# Design review: a nanobody against a bacterial DUF427 domain-containing protein

Target, a bacterial DUF427 domain-containing protein (possibly one domain of it): MTQHDSGSRPVHIPTAEYPITVTPTGRHVTVRVGGEVVAETDHALTLQEADRPAVQYIPMDDVNGELLSRTTTSSYCPFKGDAAYYTVTTAAGQTVADVIWTYEQPFPAVAAIAGHIAFYPDKADISVGQD

Starting nanobody, numbered sequentially along the chain: QVQLVESGGGLVQPGGSLRLSCAASGFTDDIYNYAWFRQAPGKEREGVSWLRVYYGTTTYVDSVKDRFTISRHNANNTVYLQMNMLKPEDTAIYYCAARKGRFFARDEERYDYWGQGTQVTVSS

The two are predicted to dock like this:
Amino acid sequence: MTQHDSGSRPVHIPTAEYPITVTPTGRHVTVRVGGEVVAETDHALTLQEADRPAVQYIPMDDVNGELLSRTTTSSYCPFKGDAAYYTVTTAAGQTVADVIWTYEQPFPAVAAIAGHIAFYPDKADISVGQD
Amino acid sequence: QVQLVESGGGLVQPGGSLRLSCAASGFTDDIYNYAWFRQAPGKEREGVSWLRVYYGTTTYVDSVKDRFTISRHNANNTVYLQMNMLKPEDTAIYYCAARKGRFFARDEERYDYWGQGTQVTVSS
């Protein structure tokens, strides 16, 4: 009987010692990949996880879906759930693999990021406006 | 399972205004984009204006920017195109379209539902 091994993955809930917050960014966010604008929004969410760098979560509505291909890459975060990934292919034909991640069914602590995606900052140019 | 019906086309003088309507019926809960496309005589159909449903964000081609306004009224499931300062080059059949995909797309190949079109004629 191996049922216990196959169905159990750790689930963590943020605490005061390891907090996760999701708040409106409140500024214009533009993301470029290979010089091409892939996303542009006034409705980004800032996710701050403990001392990690803040992450901009961008509504799928504001992402150019014509440049995207879903891949078979997946990952698991015990605070957020299963992540799916997208590759960007620019109009010039440049392909940047798995530059986008998303949690399609995020855990309750970060439910607000449902319907949003994020970009790896080492593979994309993320510009957050001043105001 | 979604039906789109355009209305409001007609003949108008240059500089005039016209308001197109697109009544959406059926199951619209999974529609994330609405758009207006147009096809002028002898030309390929082109996108004119797009509406992203979640936040109401609008996009326009440069040739109609500041003259045309796309909007949506939730209560009657109707999408509008207000066209001001009309020019003879705006003469075309105008089509309403709707898209289910969560990500934004401009290209007509990405749109799932189409109306039959309404003629707009701007006569000089």

All structures and binding effects here were predicted by a model, and experiments might show something different.

## 1. Phe103Tyr + Phe104Ser + Arg110His

In the binder's CDR3 loop, Phe103 nestled among the target's Met60, Val63, Gly65, Leu68, Tyr86 and Ile117. Phe104 formed backbone-to-backbone hydrogen bonds with target Val63 and Gly65, and Arg110 rested against target Glu66. The calculation strongly disfavored this variant relative to the starting design, and no reliable binding position emerged. Tyrosine's hydroxyl may have suited the largely hydrophobic pocket poorly, although the three changes could not be separated.

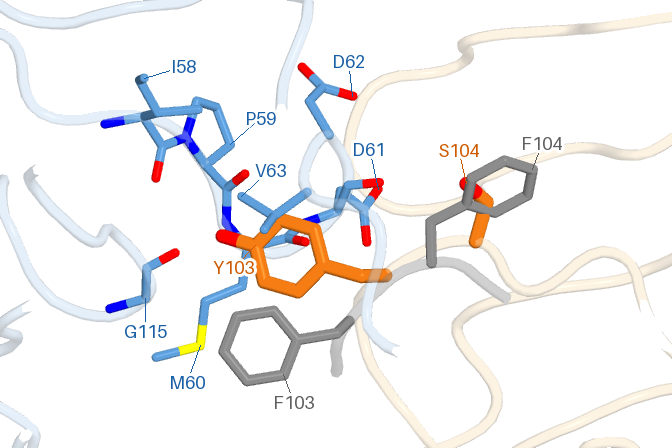
Phe103Tyr + Phe104Ser overlaid on the earlier pose, with old side chains gray, new ones orange and target residues, including Met60 and Val63, blue. Each close-up shows one of several predicted models, with close polar atoms joined by dashes; the text counts only contacts that most of the models share.

## 2. Tyr32Phe + Arg52Phe + Ala105Gly

Tyr32 in CDR1 grazed target Asp61, while Arg52 in CDR2 lay against that residue and formed a salt bridge with target Asp62. Ala105 in CDR3 touched target Glu66. The result was a large predicted loss, and the model could not place the binder with confidence. Phenylalanine cannot form a salt bridge, so the missing charge beside two aspartates was a plausible cause.

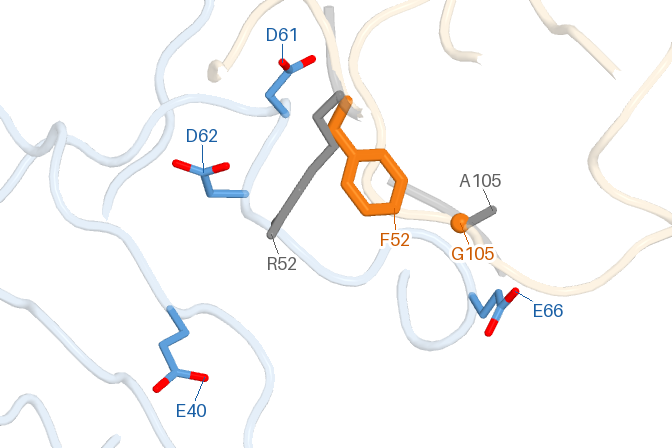
Arg52Phe + Ala105Gly overlaid on the earlier pose, near target Asp61, Asp62 and Glu66.

## 3. Asn33Arg + Tyr55Ser + Arg110Lys

Asn33 in CDR1 made marginal contact with target Asp61, Tyr55 in CDR2 leaned on target His43 and Pro59, and Arg110 met target Glu66. This combination was heavily disfavored by the calculation. There was no dependable complex to inspect, but serine was probably too short to replace the packing of the tyrosine ring.

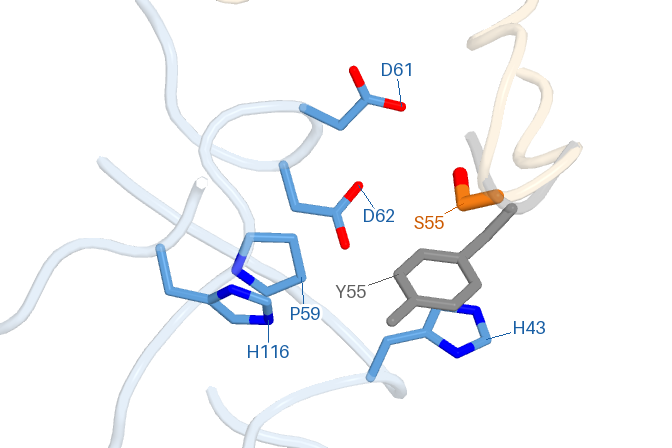
Tyr55Ser superimposed on the earlier pose, beside target His43 and Pro59.

## 4. Arg102Gly + Phe103Ile + Ala105Ser

Within CDR3, Arg102 lay against target Met60, Phe103 filled the hydrophobic pocket, and Ala105 touched target Glu66. A large predicted loss left the starting design as the running best. The variant's placement was uncertain. Glycine may have loosened the loop, and branched isoleucine may have been a poor substitute for a flat ring.

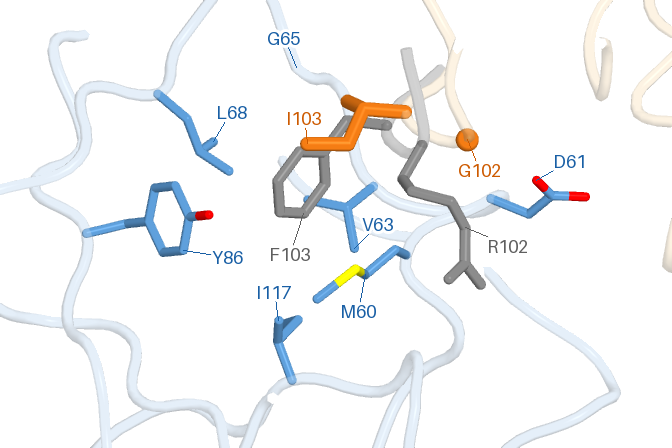
Arg102Gly + Phe103Ile overlaid on the earlier pose, with target Met60, Leu68, Tyr86 and Ile117.

## 5. Arg106Gln + Asp107Asn + Arg110His

These CDR3 positions surrounded target Glu66. Arg106 and Asp107 hydrogen-bonded to it through their backbones, and Asp107 and Arg110 packed against it, which put the aspartate's negative charge near the glutamate's. The calculation favored the variant, and it became the running best.

The backbone bonds and packing persisted, and Asn107 added a side-chain hydrogen bond to Glu66. Replacing a repelling charge with a neutral hydrogen-bond donor was the likeliest benefit, though that change was not tested alone.

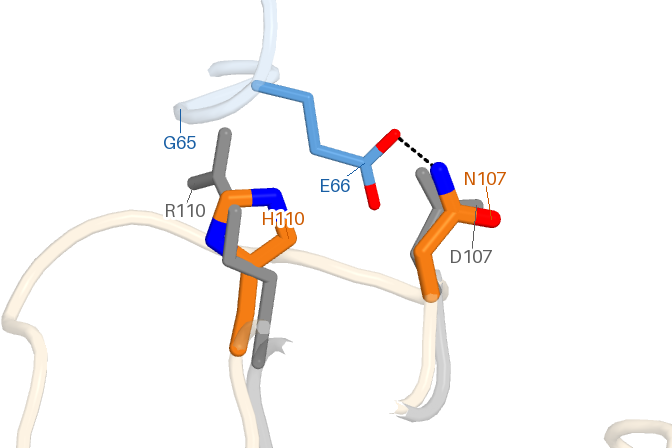
Asp107Asn + Arg110His beside target Gly65 and Glu66.

## 6. Arg52Leu + Tyr54Gln + Phe103Leu

In CDR2, Arg52 paired with target Asp62, and both it and Tyr54 contacted target Asp61. Phe103 occupied the pocket. Against the new running best, this was a large predicted loss, with no trustworthy bound arrangement. Leucine offered neither the charge of Arg52 nor the ring of Phe103, so two parts of the interface may have suffered together.

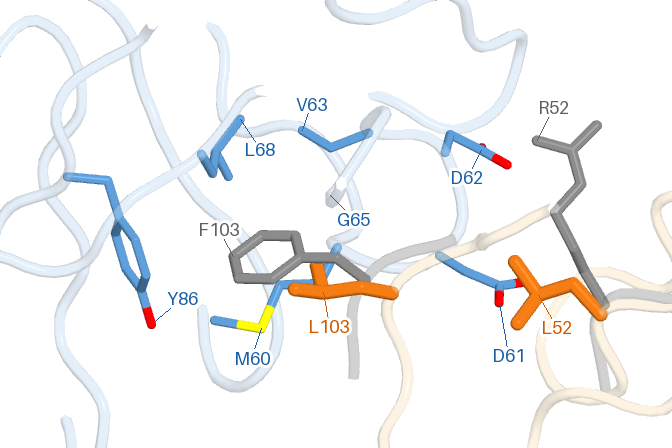
Arg52Leu + Phe103Leu superimposed on the earlier pose, near target Met60, Asp61, Asp62 and Tyr86.

## 7. Tyr55Gln + Phe103Trp + Ala105Ser

Tyr55 rested on target His43 and Pro59, Phe103 sat in the pocket, and Ala105 adjoined target Glu66. The variant was strongly disfavored by the calculation, and its binding mode remained unresolved. Tryptophan kept an aromatic side chain but may have been too bulky, and the other two changes could also have contributed.

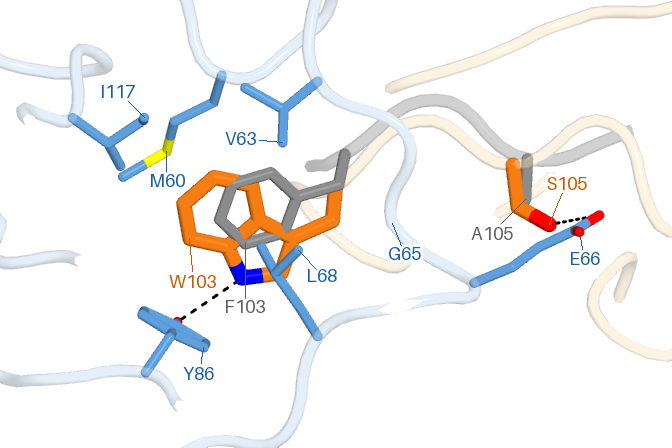
Phe103Trp + Ala105Ser with target Met60, Glu66, Leu68 and Tyr86.

## 8. Asn33Gln + Arg52Lys + Tyr55Arg

Asn33 scarcely reached target Asp61, Arg52 engaged target Asp61 and Asp62, and Tyr55 covered target His43 and Pro59. The changes brought a predicted gain, and all three were carried forward.

Lys52 kept the packing and the salt bridge while adding a hydrogen bond to the backbone of Asp61. Arg55 packed against His43 but not Pro59, and Gln33 had no persistent target contact. The new bond and the extra positive charge near an acidic loop may both have helped.

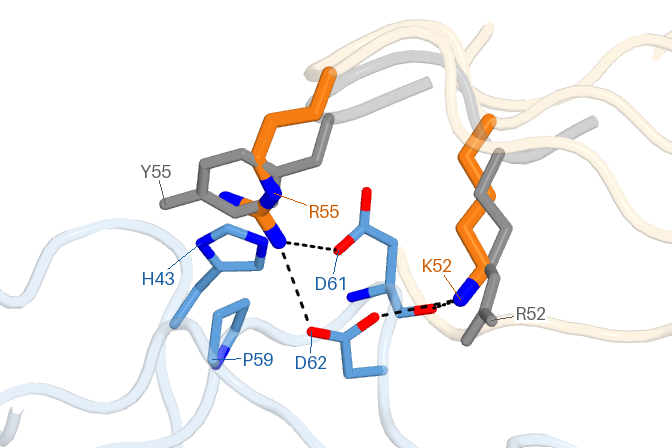
Arg52Lys + Tyr55Arg beside target His43, Pro59, Asp61 and Asp62.

## 9. Arg55Ser + Gln106Arg + Asn107Asp

Arg55 lay against target His43. Gln106 and Asn107, both returned here to their starting identities, held target Glu66 through their backbones, with Asn107 also using its side chain. The calculation disfavored the variant by a wide margin.

Ser55 made a backbone hydrogen bond to target Asp61 but gave up His43. The backbone bonds to Glu66 survived, while Asp107 lost the side-chain bond and packing and again brought like charges together. This supported the idea that an acid at 107 was costly, although shortening residue 55 may have mattered too.

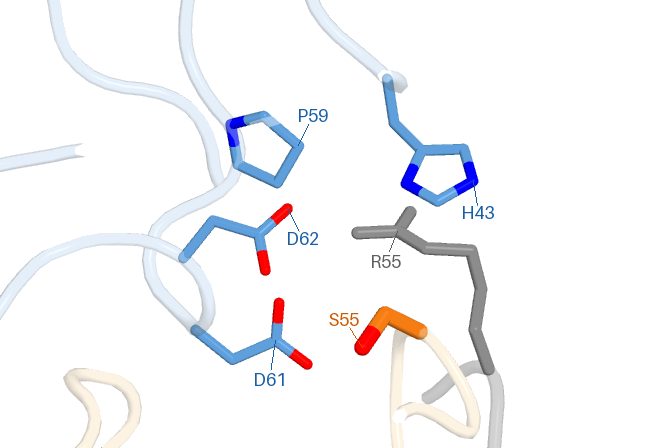
Arg55Ser with target His43, Pro59, Asp61 and Asp62.

## 10. Tyr54Ser + Gln106Arg + Asn107His

In the running best, Tyr54 only brushed target Asp61, while Gln106 and Asn107 hydrogen-bonded to target Glu66. Favored by the calculation, this variant took over as the running best.

Ser54 formed a hydrogen bond to Asp61, suggesting that its short side chain placed a hydroxyl better than tyrosine had. Arg106 kept the backbone bond, and His107 made the same kinds of contact as asparagine, so the contacts did not reveal any benefit at those two positions. The presence of Arg106 in a predicted gain made it a less likely cause of the preceding loss.

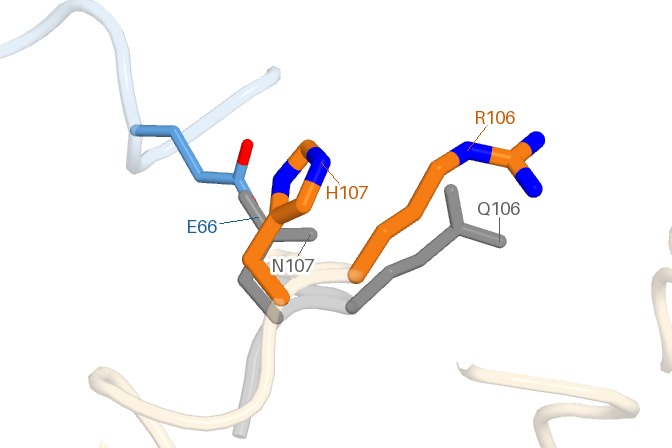
Gln106Arg + Asn107His next to target Glu66.

## 11. Ser54Pro + Arg55Val + Phe104Gln

Ser54 bonded to target Asp61, and Arg55 by now hydrogen-bonded to target His43 as well as packing against it. Phe104 paired its backbone with target Val63 and Gly65. A large predicted loss followed, without a credible bound structure. Neither proline nor valine has a side chain that can hydrogen-bond, which may have undermined the CDR2 contacts.

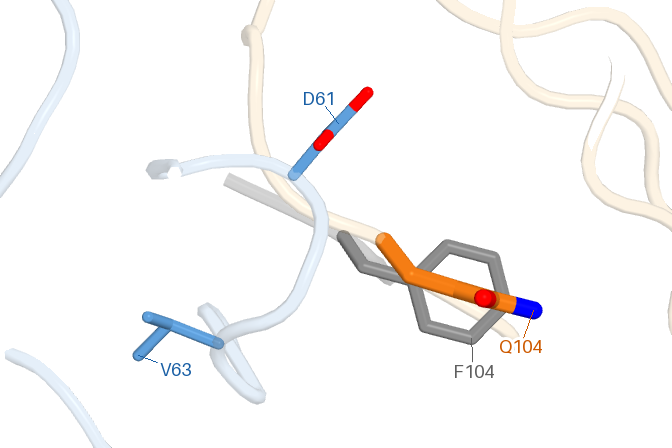
Phe104Gln overlaid on the earlier pose, near target Asp61 and Val63.

## 12. Lys52Arg + Ser54Lys + His110Lys

Lys52 engaged target Asp61 and Asp62, Ser54 hydrogen-bonded to Asp61, and His110 rested on target Glu66. The calculation disfavored these changes, and the running best stood.

Arg52 and Lys110 reproduced their predecessors' contacts, but Lys54 only skimmed Asp61. The missing serine hydrogen bond was the most visible explanation, and it suggested that adding positive charge near this acidic surface was not enough without a suitable fit.

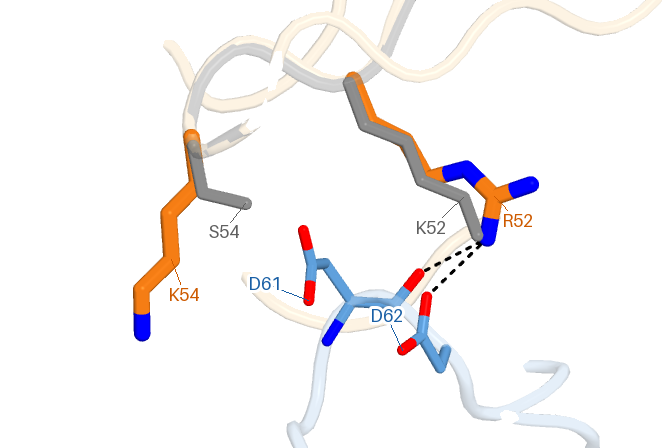
Lys52Arg + Ser54Lys beside target Asp61 and Asp62.

## 13. Ser54Gly + Arg102Tyr + Phe103Arg

Ser54 bonded to target Asp61, and Phe103 filled the pocket. Arg102 lay on target Met60 and by this stage also shared a backbone-to-backbone hydrogen bond with Asp61. The predicted loss was large, and the model found no convincing placement. Burying arginine's charge among hydrophobic residues would probably have been costly, and glycine also removed the hydroxyl at 54.

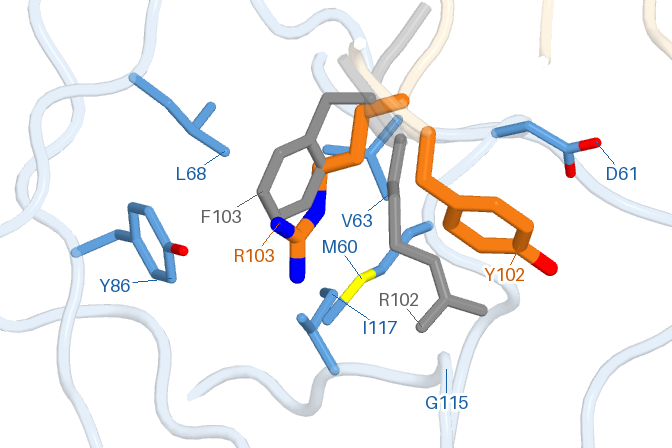
Arg102Tyr + Phe103Arg superimposed on the earlier pose, with target Met60, Asp61, Leu68 and Ile117.

## 14. Arg102Phe + Phe103Met + Phe104Ser

Along CDR3, Arg102 contacted target Met60 and Asp61, Phe103 reached into the pocket, and Phe104 bonded to the backbone of target Val63 and Gly65. The calculation strongly disfavored replacing the three together.

Phe102 still touched Met60 but lost the Asp61 bond, and Met103 occupied the pocket without reaching target Ile117. Ser104 retained the backbone pairing and added a bond to the Val63 backbone. Elsewhere, binder Arg55 lost its hydrogen bond to target His43. Poorer pocket filling and the lost bonds apparently outweighed the added one.

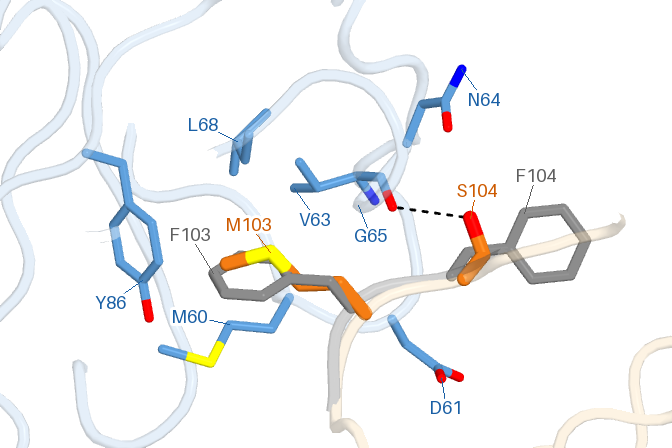
Phe103Met + Phe104Ser among target Met60, Val63, Gly65, Leu68 and Tyr86.

## 15. Ser54Lys + Phe103Tyr + Arg106Ser

Ser54 hydrogen-bonded to target Asp61, Phe103 sat in the pocket, and the backbone of Arg106 held target Glu66. This variant produced a large predicted loss and could not be positioned reliably. Lysine at 54 and tyrosine at 103 had each appeared in disfavored variants before, consistent with a lost hydrogen bond and a poorly accommodated hydroxyl.

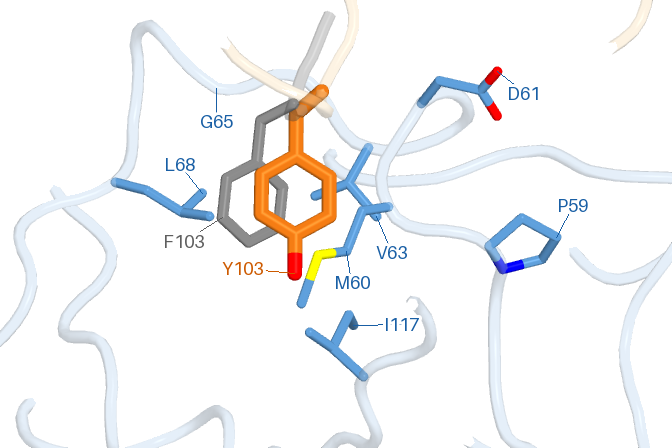
Phe103Tyr overlaid on the earlier pose, near target Met60, Val63, Leu68 and Ile117.

## The overall best and what the target wants

Variant 10 was the overall best, with a confidently modelled interface and a large predicted gain over the start. It carried Asn33Gln + Arg52Lys + Tyr54Ser + Tyr55Arg + Asp107His + Arg110His, position 106 having returned to arginine.

Final nanobody: QVQLVESGGGLVQPGGSLRLSCAASGFTDDIYQYAWFRQAPGKEREGVSWLKVSRGTTTYVDSVKDRFTISRHNANNTVYLQMNMLKPEDTAIYYCAARKGRFFARHEEHYDYWGQGTQVTVSS

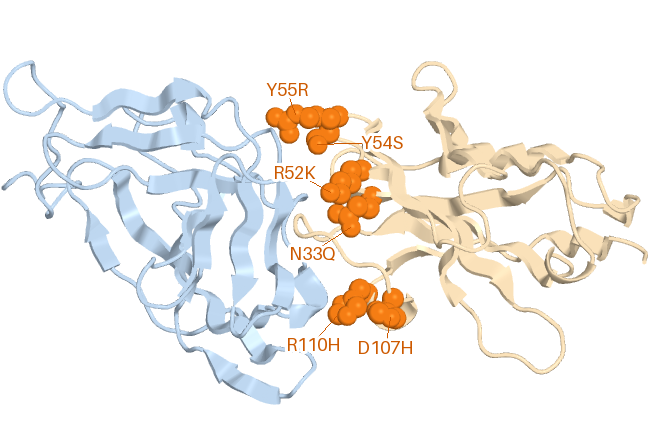
The final complex, with the target pale blue, the binder pale orange and side chains that differ from the start as orange spheres.

The predictions favored phenylalanine at binder position 103, in the pocket formed by target Met60, Val63, Gly65, Leu68, Tyr86 and Ile117. Around it, binder Arg102, Phe104 and Arg106 secured CDR3 through backbone hydrogen bonds. Target Glu66 was best met by a hydrogen-bond donor at 107, histidine or asparagine, with binder Ala105 and His110 packed alongside. In CDR2, the favored arrangement was a positive residue at 52, lysine in the best design, for target Asp62, a small hydroxyl side chain at 54 for target Asp61, and arginine at 55, long enough to reach target His43.

Because every variant combined changes, these preferences remained inferences. The predictions argued against an acid at 107, a hydrophobic residue at 52, giving up the serine hydrogen bond at 54, and a short side chain at 55. Most consistently, they argued against replacing Phe103: every variant with tyrosine, tryptophan, isoleucine, leucine, methionine or arginine there was a large predicted loss.